Designing a nanobody against ApaG

The binder covers a patch of beta strands and neighbouring loops on ApaG, a Co2+/Mg2+ efflux protein from a Gammaproteobacteria bacterium. This surface mixes small polar and hydrophobic side chains with exposed backbone and positively charged arginines. All structures and effects on binding described here are computed by a model, and none has been measured in a laboratory.

Target sequence: MEASEFIKIDVTTSYIREQSDPVCGRYVFSYSIKIRNDGDERVRLLRRYWHIRDEIGKIQEVNGDGVVGQKPVILPKQTFEYTSAAIISTETGTMRGNYEMEYLSGEKFIAPVDPFLLAIPHVTH

Starting nanobody: EVQLVESGGGLVQAGGSLRLSCVASGIDISINQLAWYRQPPGNERDWVATIVFGFTYYADSVKGRFTVSRDNAKNTLYLQMNSLEPEDTATYYCWDEDHKIWGQGTLVTVSS

Predicted starting complex, target first:
Amino acid sequence: MEASEFIKIDVTTSYIREQSDPVCGRYVFSYSIKIRNDGDERVRLLRRYWHIRDEIGKIQEVNGDGVVGQKPVILPKQTFEYTSAAIISTETGTMRGNYEMEYLSGEKFIAPVDPFLLAIPHVTH
Amino acid sequence: EVQLVESGGGLVQAGGSLRLSCVASGIDISINQLAWYRQPPGNERDWVATIVFGFTYYADSVKGRFTVSRDNAKNTLYLQMNSLEPEDTATYYCWDEDHKIWGQGTLVTVSS
Repeated sequence: MEASEFIKIDVTTSYIREQSDPVCGRYVFSYSIKIRNDGDERVRLLRRYWHIRDEIGKIQEVNGDGVVGQKPVILPKQTFEYTSAAIISTETGTMRGNYEMEYLSGEKFIAPVDPFLLAIPHVTH
Repeated sequence: EVQLVESGGGLVQAGGSLRLSCVASGIDISINQLAWYRQPPGNERDWVATIVFGFTYYADSVKGRFTVSRDNAKNTLYLQMNSLEPEDTATYYCWDEDHKIWGQGTLVTVSS
């Protein structure tokens, strides 16, 4: 993946207990994404795609313009960060996807996001 | 049917304040990504603010003056607009990203 080699994506997740309702099967997780442009050309984030699978195999797919209302331009060596949320019906799940990016020339490419875990914290005795 | 209904627009002098409301019906907005957009006369619709749970994001032009918030009990999204400037004159729209729906808009006019 040529262009994606220069787009580095880091994900941190957290369980949001106060917004979750396990009795009703609602488990809310935040995900914070850092997108670093290690290339030498500006890129613009245009669209996002998420594939979210819970532990019983229920799938949600998300296609949307931008992230958190924005289509950021990420300059060379710049990092863009945002936080959003996902809801699943089980205590654990996985999430993966990609961003559609654009050079200022209008040429487009896909920056993949490797699968990451959504899981409630375990209590250690 | 899912609806978003804005209210609270009006005429206000520069330096004044307004609070816009967006009441949702047919959906629970407590967990949705919600946003305010505005369309100045004769211009494109511009992003103003986004809320997703407790995370808020603002356009540079409104940071420190506008506050987006949500009252889950009332299923309502708010935009508190302070220190209004003539450049804030626009129709303000509520947007639900999860359901891909717009409100009808509410006009804000800021006179100098």

Numbering runs sequentially along each chain and follows no antibody scheme. In the starting complex, the binder's CDR1 loop reaches target I87 through I31. Its CDR2 supplies T50, V52, F53, F55 and Y57, which spread over target Q19, V28, S30, V68 and the strand from T83 to A85. Framework residue W47 lies against target G69 and Q70, while E97 and K100 in CDR3 meet target R48 and N63. Each trial mutates the parent sequence, meaning the best design so far, and is compared with it.

Trial 1. What happens when I31V shortens a hydrophobic side chain in CDR1? Result: The mutation is predicted to be neutral. Valine rests against target I87 just as isoleucine does, so the extra carbon of isoleucine appears to add little to this greasy contact. The parent sequence keeps I31.

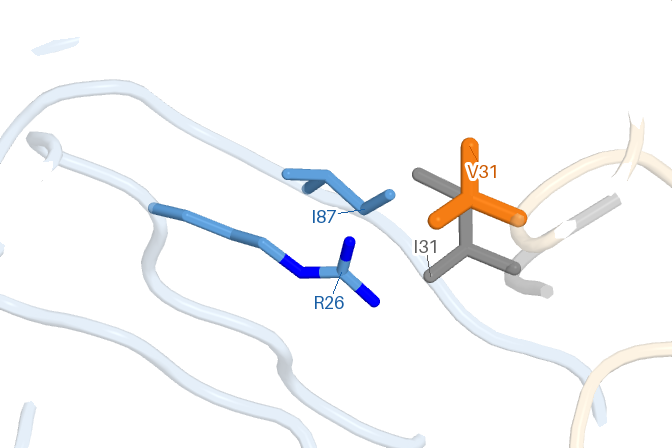
Binder mutation I31V is shown near target R26 and I87, with the old side chain in gray, the new one in orange and the target's residues in blue. Dashes in these pictures mark polar contacts in a single prediction; the text counts only contacts that most of the models share.

Trial 2. How does the design respond to Y57L in CDR2? Result: Computed binding goes down sharply. The tyrosine lies against target V68 and forms a hydrogen bond to the backbone of target T83, whereas with leucine the model cannot place the binder reliably. Leucine is hydrophobic but has neither a flat ring nor a hydroxyl, and either loss could matter. Y57 stays.

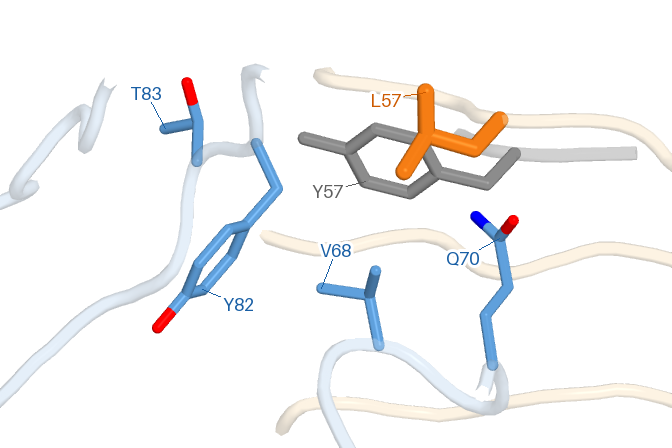
Binder mutation Y57L is shown with target V68, Q70, Y82 and T83.

Trial 3. What does a larger aromatic ring do in CDR2, through F55W? Result: The mutation is predicted to improve binding. Phenylalanine touches target S30 and T83, and tryptophan keeps both while also reaching target S84. Small side chains like these leave a fairly flat stretch of sheet, which the broader ring plausibly covers better. W55 becomes part of the parent sequence.

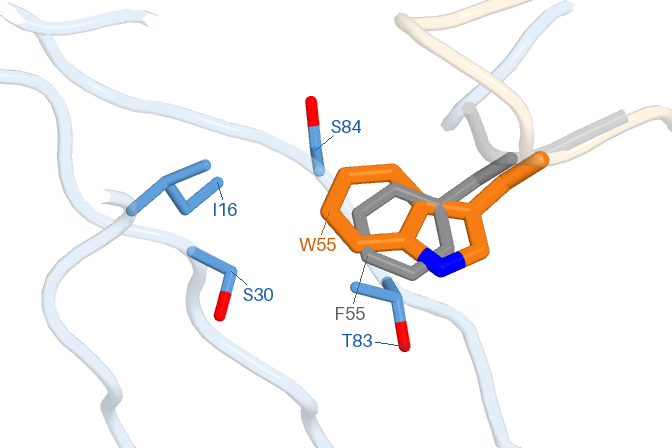
Binder mutation F55W is shown with target I16, S30, T83 and S84.

Trial 4. What follows from placing a positive charge in CDR2 with G54R? Result: Computed binding is essentially unchanged. The glycine has no consistent contact, while the arginine forms a salt bridge with target E18. Nearby, binder I31 picks up target Q19 and V28, and binder F53 trades target V28 and A85 for I16. The new ion pair may be offset by this rearrangement or by the cost of shedding water. G54 is retained.

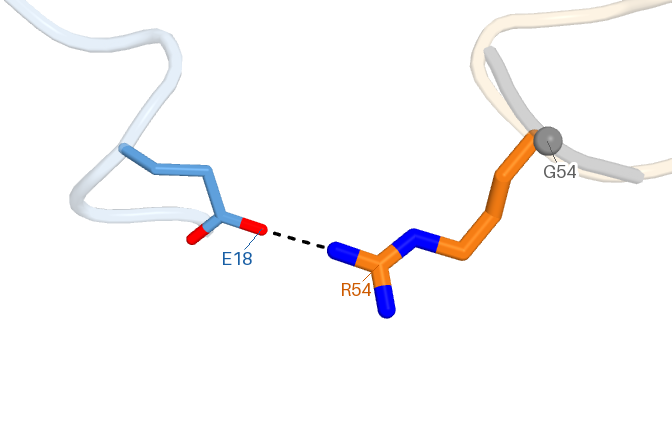
Binder mutation G54R is shown with target E18.

Trial 5. What is the effect of E97Q, which turns an acid in CDR3 into its amide? Result: By the model, the design is much less likely to bind. The glutamate forms a salt bridge with target R48, which glutamine only grazes, and binder W55 also loses touch with target S84. Since the two side chains have nearly the same size and shape, the missing negative charge is the likely cause. The parent sequence keeps E97.

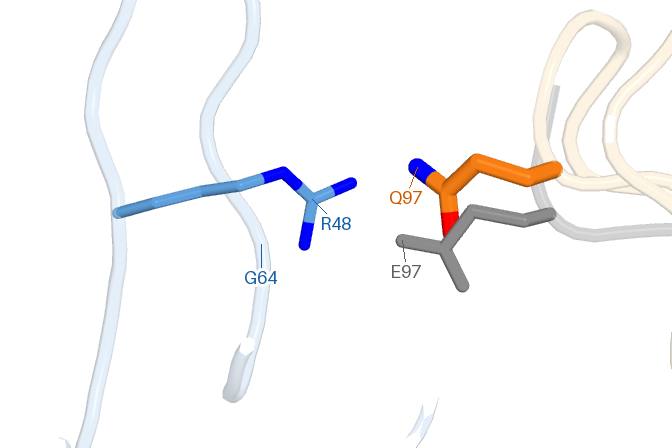
Binder mutation E97Q is shown with target R48 and G64.

Trial 6. How does a branched hydrophobic residue fare in CDR2 with Y57I? Result: The mutation is predicted to be strongly deleterious. In the present parent sequence, the tyrosine contacts target Y82 as well as V68 and still bonds to the backbone of target T83. With isoleucine, no dependable binding arrangement emerges. As with leucine, hydrophobic bulk alone seems unable to stand in for tyrosine, and the mutation is discarded.

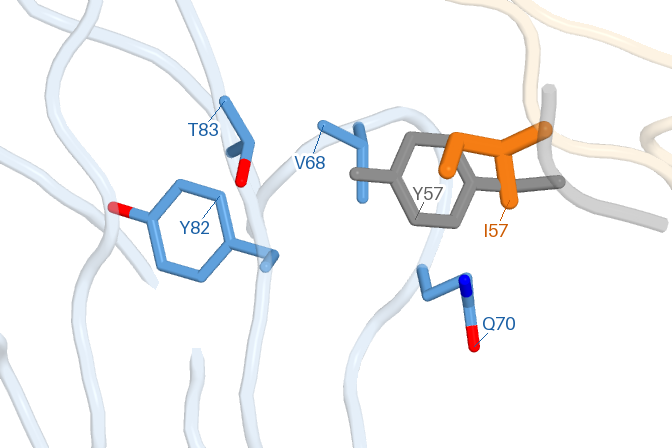
Binder mutation Y57I is shown with target V68, Q70, Y82 and T83.

Trial 7. What comes of E97S, which puts a small polar residue in CDR3? Result: The mutation is predicted to impair binding severely. The salt bridge to target R48 gives way to a marginal contact, serine being both short and uncharged. Binder W55 keeps its contact with target S84 this time, which points to the lost ion pair as the common problem. E97 remains.

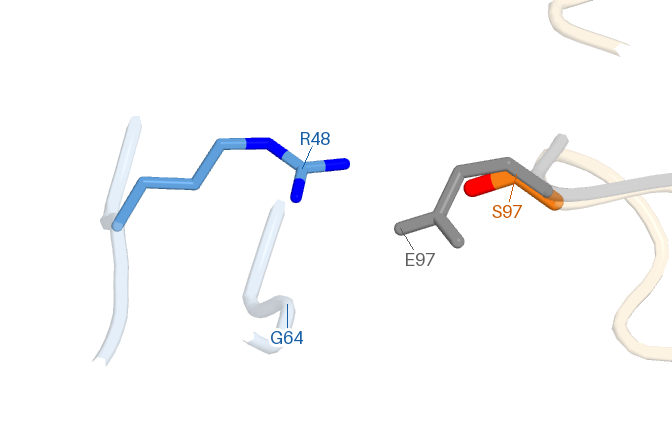
Binder mutation E97S is shown with target R48 and G64.

Trial 8. What happens when E97P constrains the backbone of CDR3? Result: Computed binding falls steeply. Proline gives up the salt bridge with target R48 and merely brushes target G64. The binder settles differently: its D98 pairs with target R48, its Y37 forms a hydrogen bond to the backbone of target G69, and its F53 reaches target I87, while its W55 leaves target S84. These new contacts evidently do not compensate, and the mutation is not carried forward.

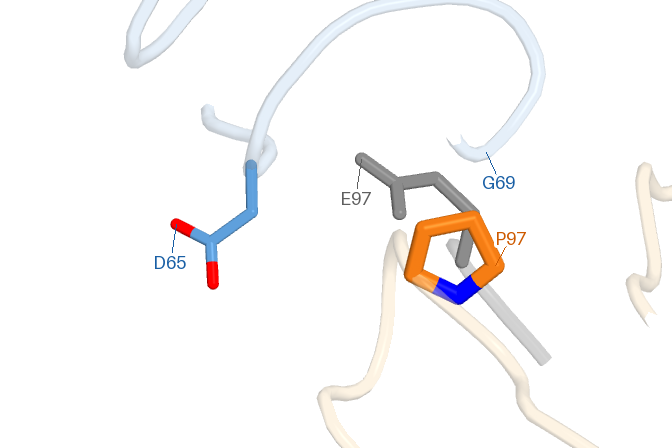
Binder mutation E97P is shown with target D65 and G69, with the old binder superimposed on the new pose.

Trial 9. What is the effect of removing a negative charge from CDR1 with D28S? Result: The change is predicted to be neutral. The aspartate makes only glancing contact with target R26, and serine makes no lasting contact at all. Although acid and arginine carry opposite charges, this loose pairing at the rim seems to contribute little. The parent sequence keeps D28.

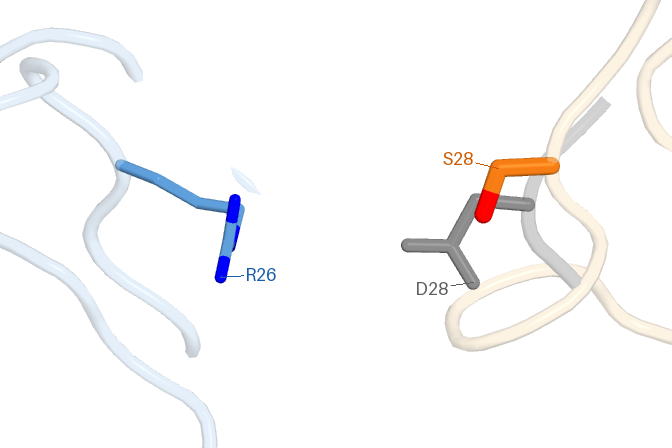
Binder mutation D28S is shown with target R26.

Trial 10. How does Y57L behave in CDR2 now that the parent sequence carries W55? Result: The model again makes the design far less likely to bind. The tyrosine's contacts with target V68 and Y82 and its hydrogen bond to target T83 give way to a complex too uncertain to interpret. The larger ring at binder position 55 apparently cannot make up for the tyrosine, which is kept.

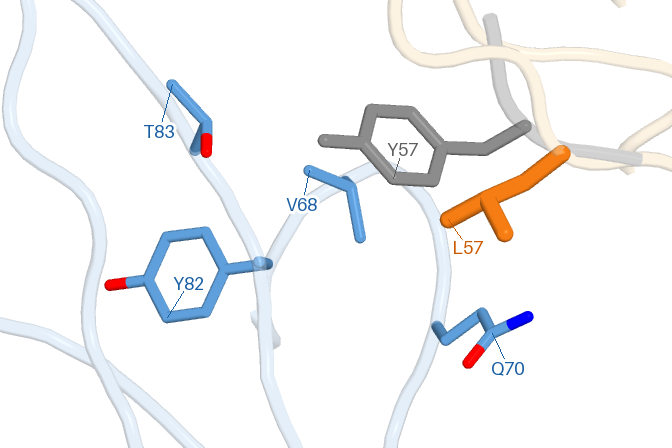
Binder mutation Y57L is shown with target V68, Q70, Y82 and T83.

Trial 11. What does E97G do by removing a CDR3 side chain altogether? Result: It is predicted to be highly deleterious. In place of the salt bridge, glycine only skims target R48 and G64. Binder D98 again pairs with target R48, and binder Q33 bonds to the backbone of target V68, but binder K100 comes close to the similarly charged target R47 and binder W55 loses target S84. As with proline, a neighbouring acid seems a poor substitute for one at position 97. The mutation is dropped.

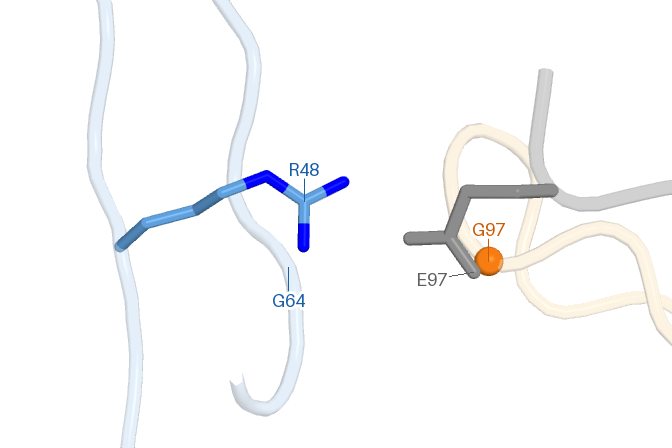
Binder mutation E97G is shown with target R48 and G64.

Trial 12. What follows when W55Q replaces a CDR2 ring with a polar amide? Result: Computed binding goes down by a large margin. Tryptophan covers target S30, T83 and S84, whereas glutamine scarcely reaches T83. Binder F53 also moves from target Q19, V28 and A85 to I16, and binder I31 takes up target Q19 and V28. Although serine and threonine are polar, this patch appears to suit a broad ring better than a slim hydrogen-bonding side chain. W55 stays.

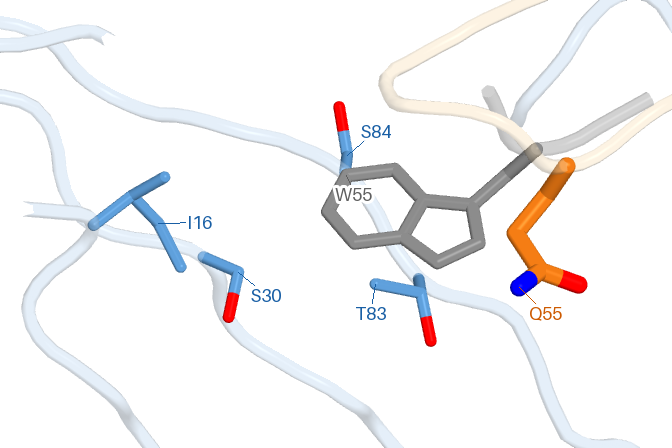
Binder mutation W55Q is shown with target I16, S30, T83 and S84.

Trial 13. How does the design respond to Y57S, which leaves a hydroxyl on a short CDR2 side chain? Result: The mutation is predicted to impair binding greatly. The model finds no trustworthy placement for the binder, in contrast to the tyrosine's fit against target V68, Y82 and T83. Serine is probably too short to put its hydroxyl in the same place, and it offers little surface for packing. Y57 is retained.

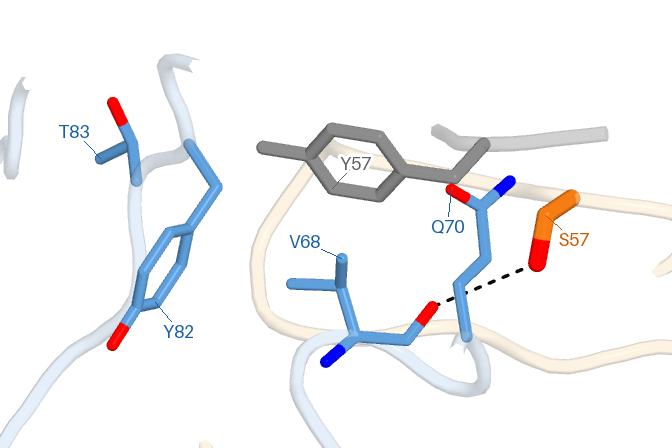
Binder mutation Y57S is shown with target V68, Q70, Y82 and T83.

Trial 14. What happens when W55K brings a long, charged side chain into CDR2? Result: The design is much less likely to bind, by the model. Lysine still lies against target T83 but lets go of target S30 and S84. Binder F53 picks up target S30, and binder I31 gains target Q19 and V28. A flexible chain presumably cannot cover the sheet as a ring does, and its charge finds no partner. The parent sequence keeps W55.

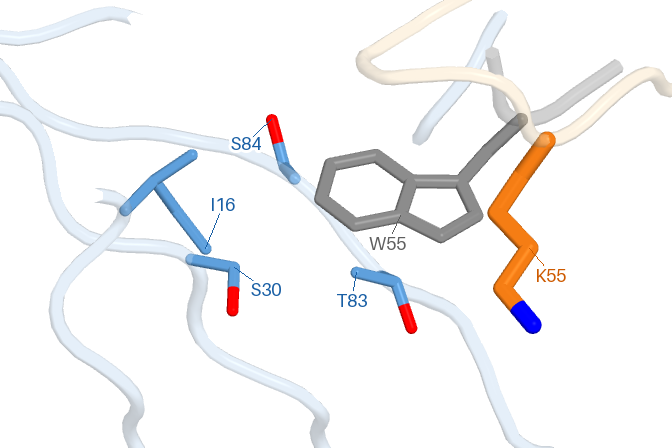
Binder mutation W55K is shown with target I16, S30, T83 and S84.

Trial 15. What is the effect of a longer, uncharged residue in CDR1, through D28Q? Result: The mutation is predicted to be beneficial. The aspartate's faint contact with target R26 disappears, and glutamine has no persistent contact of its own. Elsewhere, binder N32 forms a hydrogen bond to the backbone of target A85, binder F53 reaches target I87, and binder W55 exchanges target S84 for I16. Removing the charge is not a sufficient explanation, because serine does that too. The effect may be indirect, through the shape of the loop, but the contacts do not settle it. Q28 joins the parent sequence.

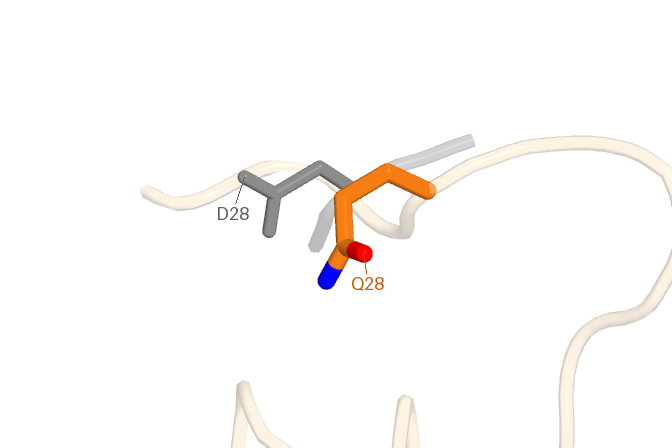
Binder mutation D28Q is shown with the old binder superimposed on the new pose and no target residue close enough to draw.

Trial 16. What do I31L and Q33E in CDR1 do together with F53L in CDR2? Result: Computed binding goes up. Binder L31 keeps the isoleucine's contact with target I87 and adds target Q19 and R26. The smaller L53 holds on to target Q19 and A85 but gives up target V28 and I87. Binder E33, like the glutamine before it, lightly touches target V68, G69 and S84, but it no longer grazes target R48. Meanwhile binder K100 comes near the positive charge of target R48, binder N32 loses its bond to target A85, and binder W55 leaves target I16.

The two leucines may share this hydrophobic area more comfortably, and the added acid may suit the arginine-bearing surface. No trial separates the three mutations, so none can be credited alone. All three are carried forward.

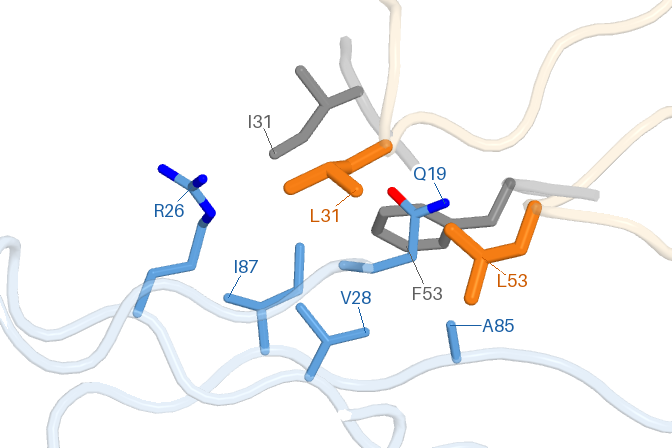
Binder mutations F53L and I31L are shown with target Q19, R26, V28, A85 and I87.

The best design overall comes from trial 16 and differs from the start by D28Q, I31L, Q33E, F53L and F55W. It is predicted to bind far better than the starting nanobody, and the model is confident about its interface.

Final nanobody: EVQLVESGGGLVQAGGSLRLSCVASGIQISLNELAWYRQPPGNERDWVATIVLGWTYYADSVKGRFTVSRDNAKNTLYLQMNSLEPEDTATYYCWDEDHKIWGQGTLVTVSS

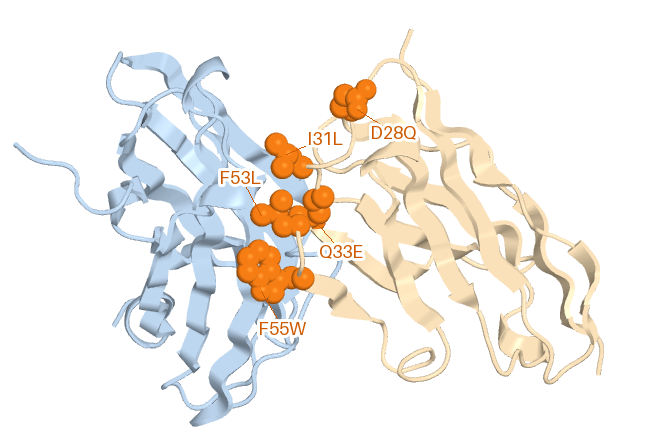
The whole final complex is shown with the target in pale blue, the binder in pale orange and the side chains that differ from the start as orange spheres.

What does this target want from a binder? The predictions favor an interface carried by binder positions 55, 57 and 97. Position 55 needs a broad aromatic ring over target S30 and T83, with tryptophan preferred to phenylalanine. Position 57 needs tyrosine, which lies against target V68 and bonds to the backbone of target T83, although these trials do not separate the roles of its ring and its hydroxyl. Position 97 needs glutamate for the salt bridge with target R48. Binder W47, T50, V52 and K100 also contact the target in both the first and the final design, but their importance is untested.

The edge of the site is more forgiving in the model. Hydrophobic side chains at binder positions 31 and 53 suit the area around target Q19, A85 and I87, and leucines there are favored in combination with E33. Glutamine is favored at binder position 28, for reasons that remain unclear, while an extra salt bridge from position 54 brings no computed gain. The predictions argue against polar or charged chains in place of the ring at 55, aliphatic or small residues at 57, and any loss of the negative charge at 97, even when a neighbouring acid takes over the pairing with target R48.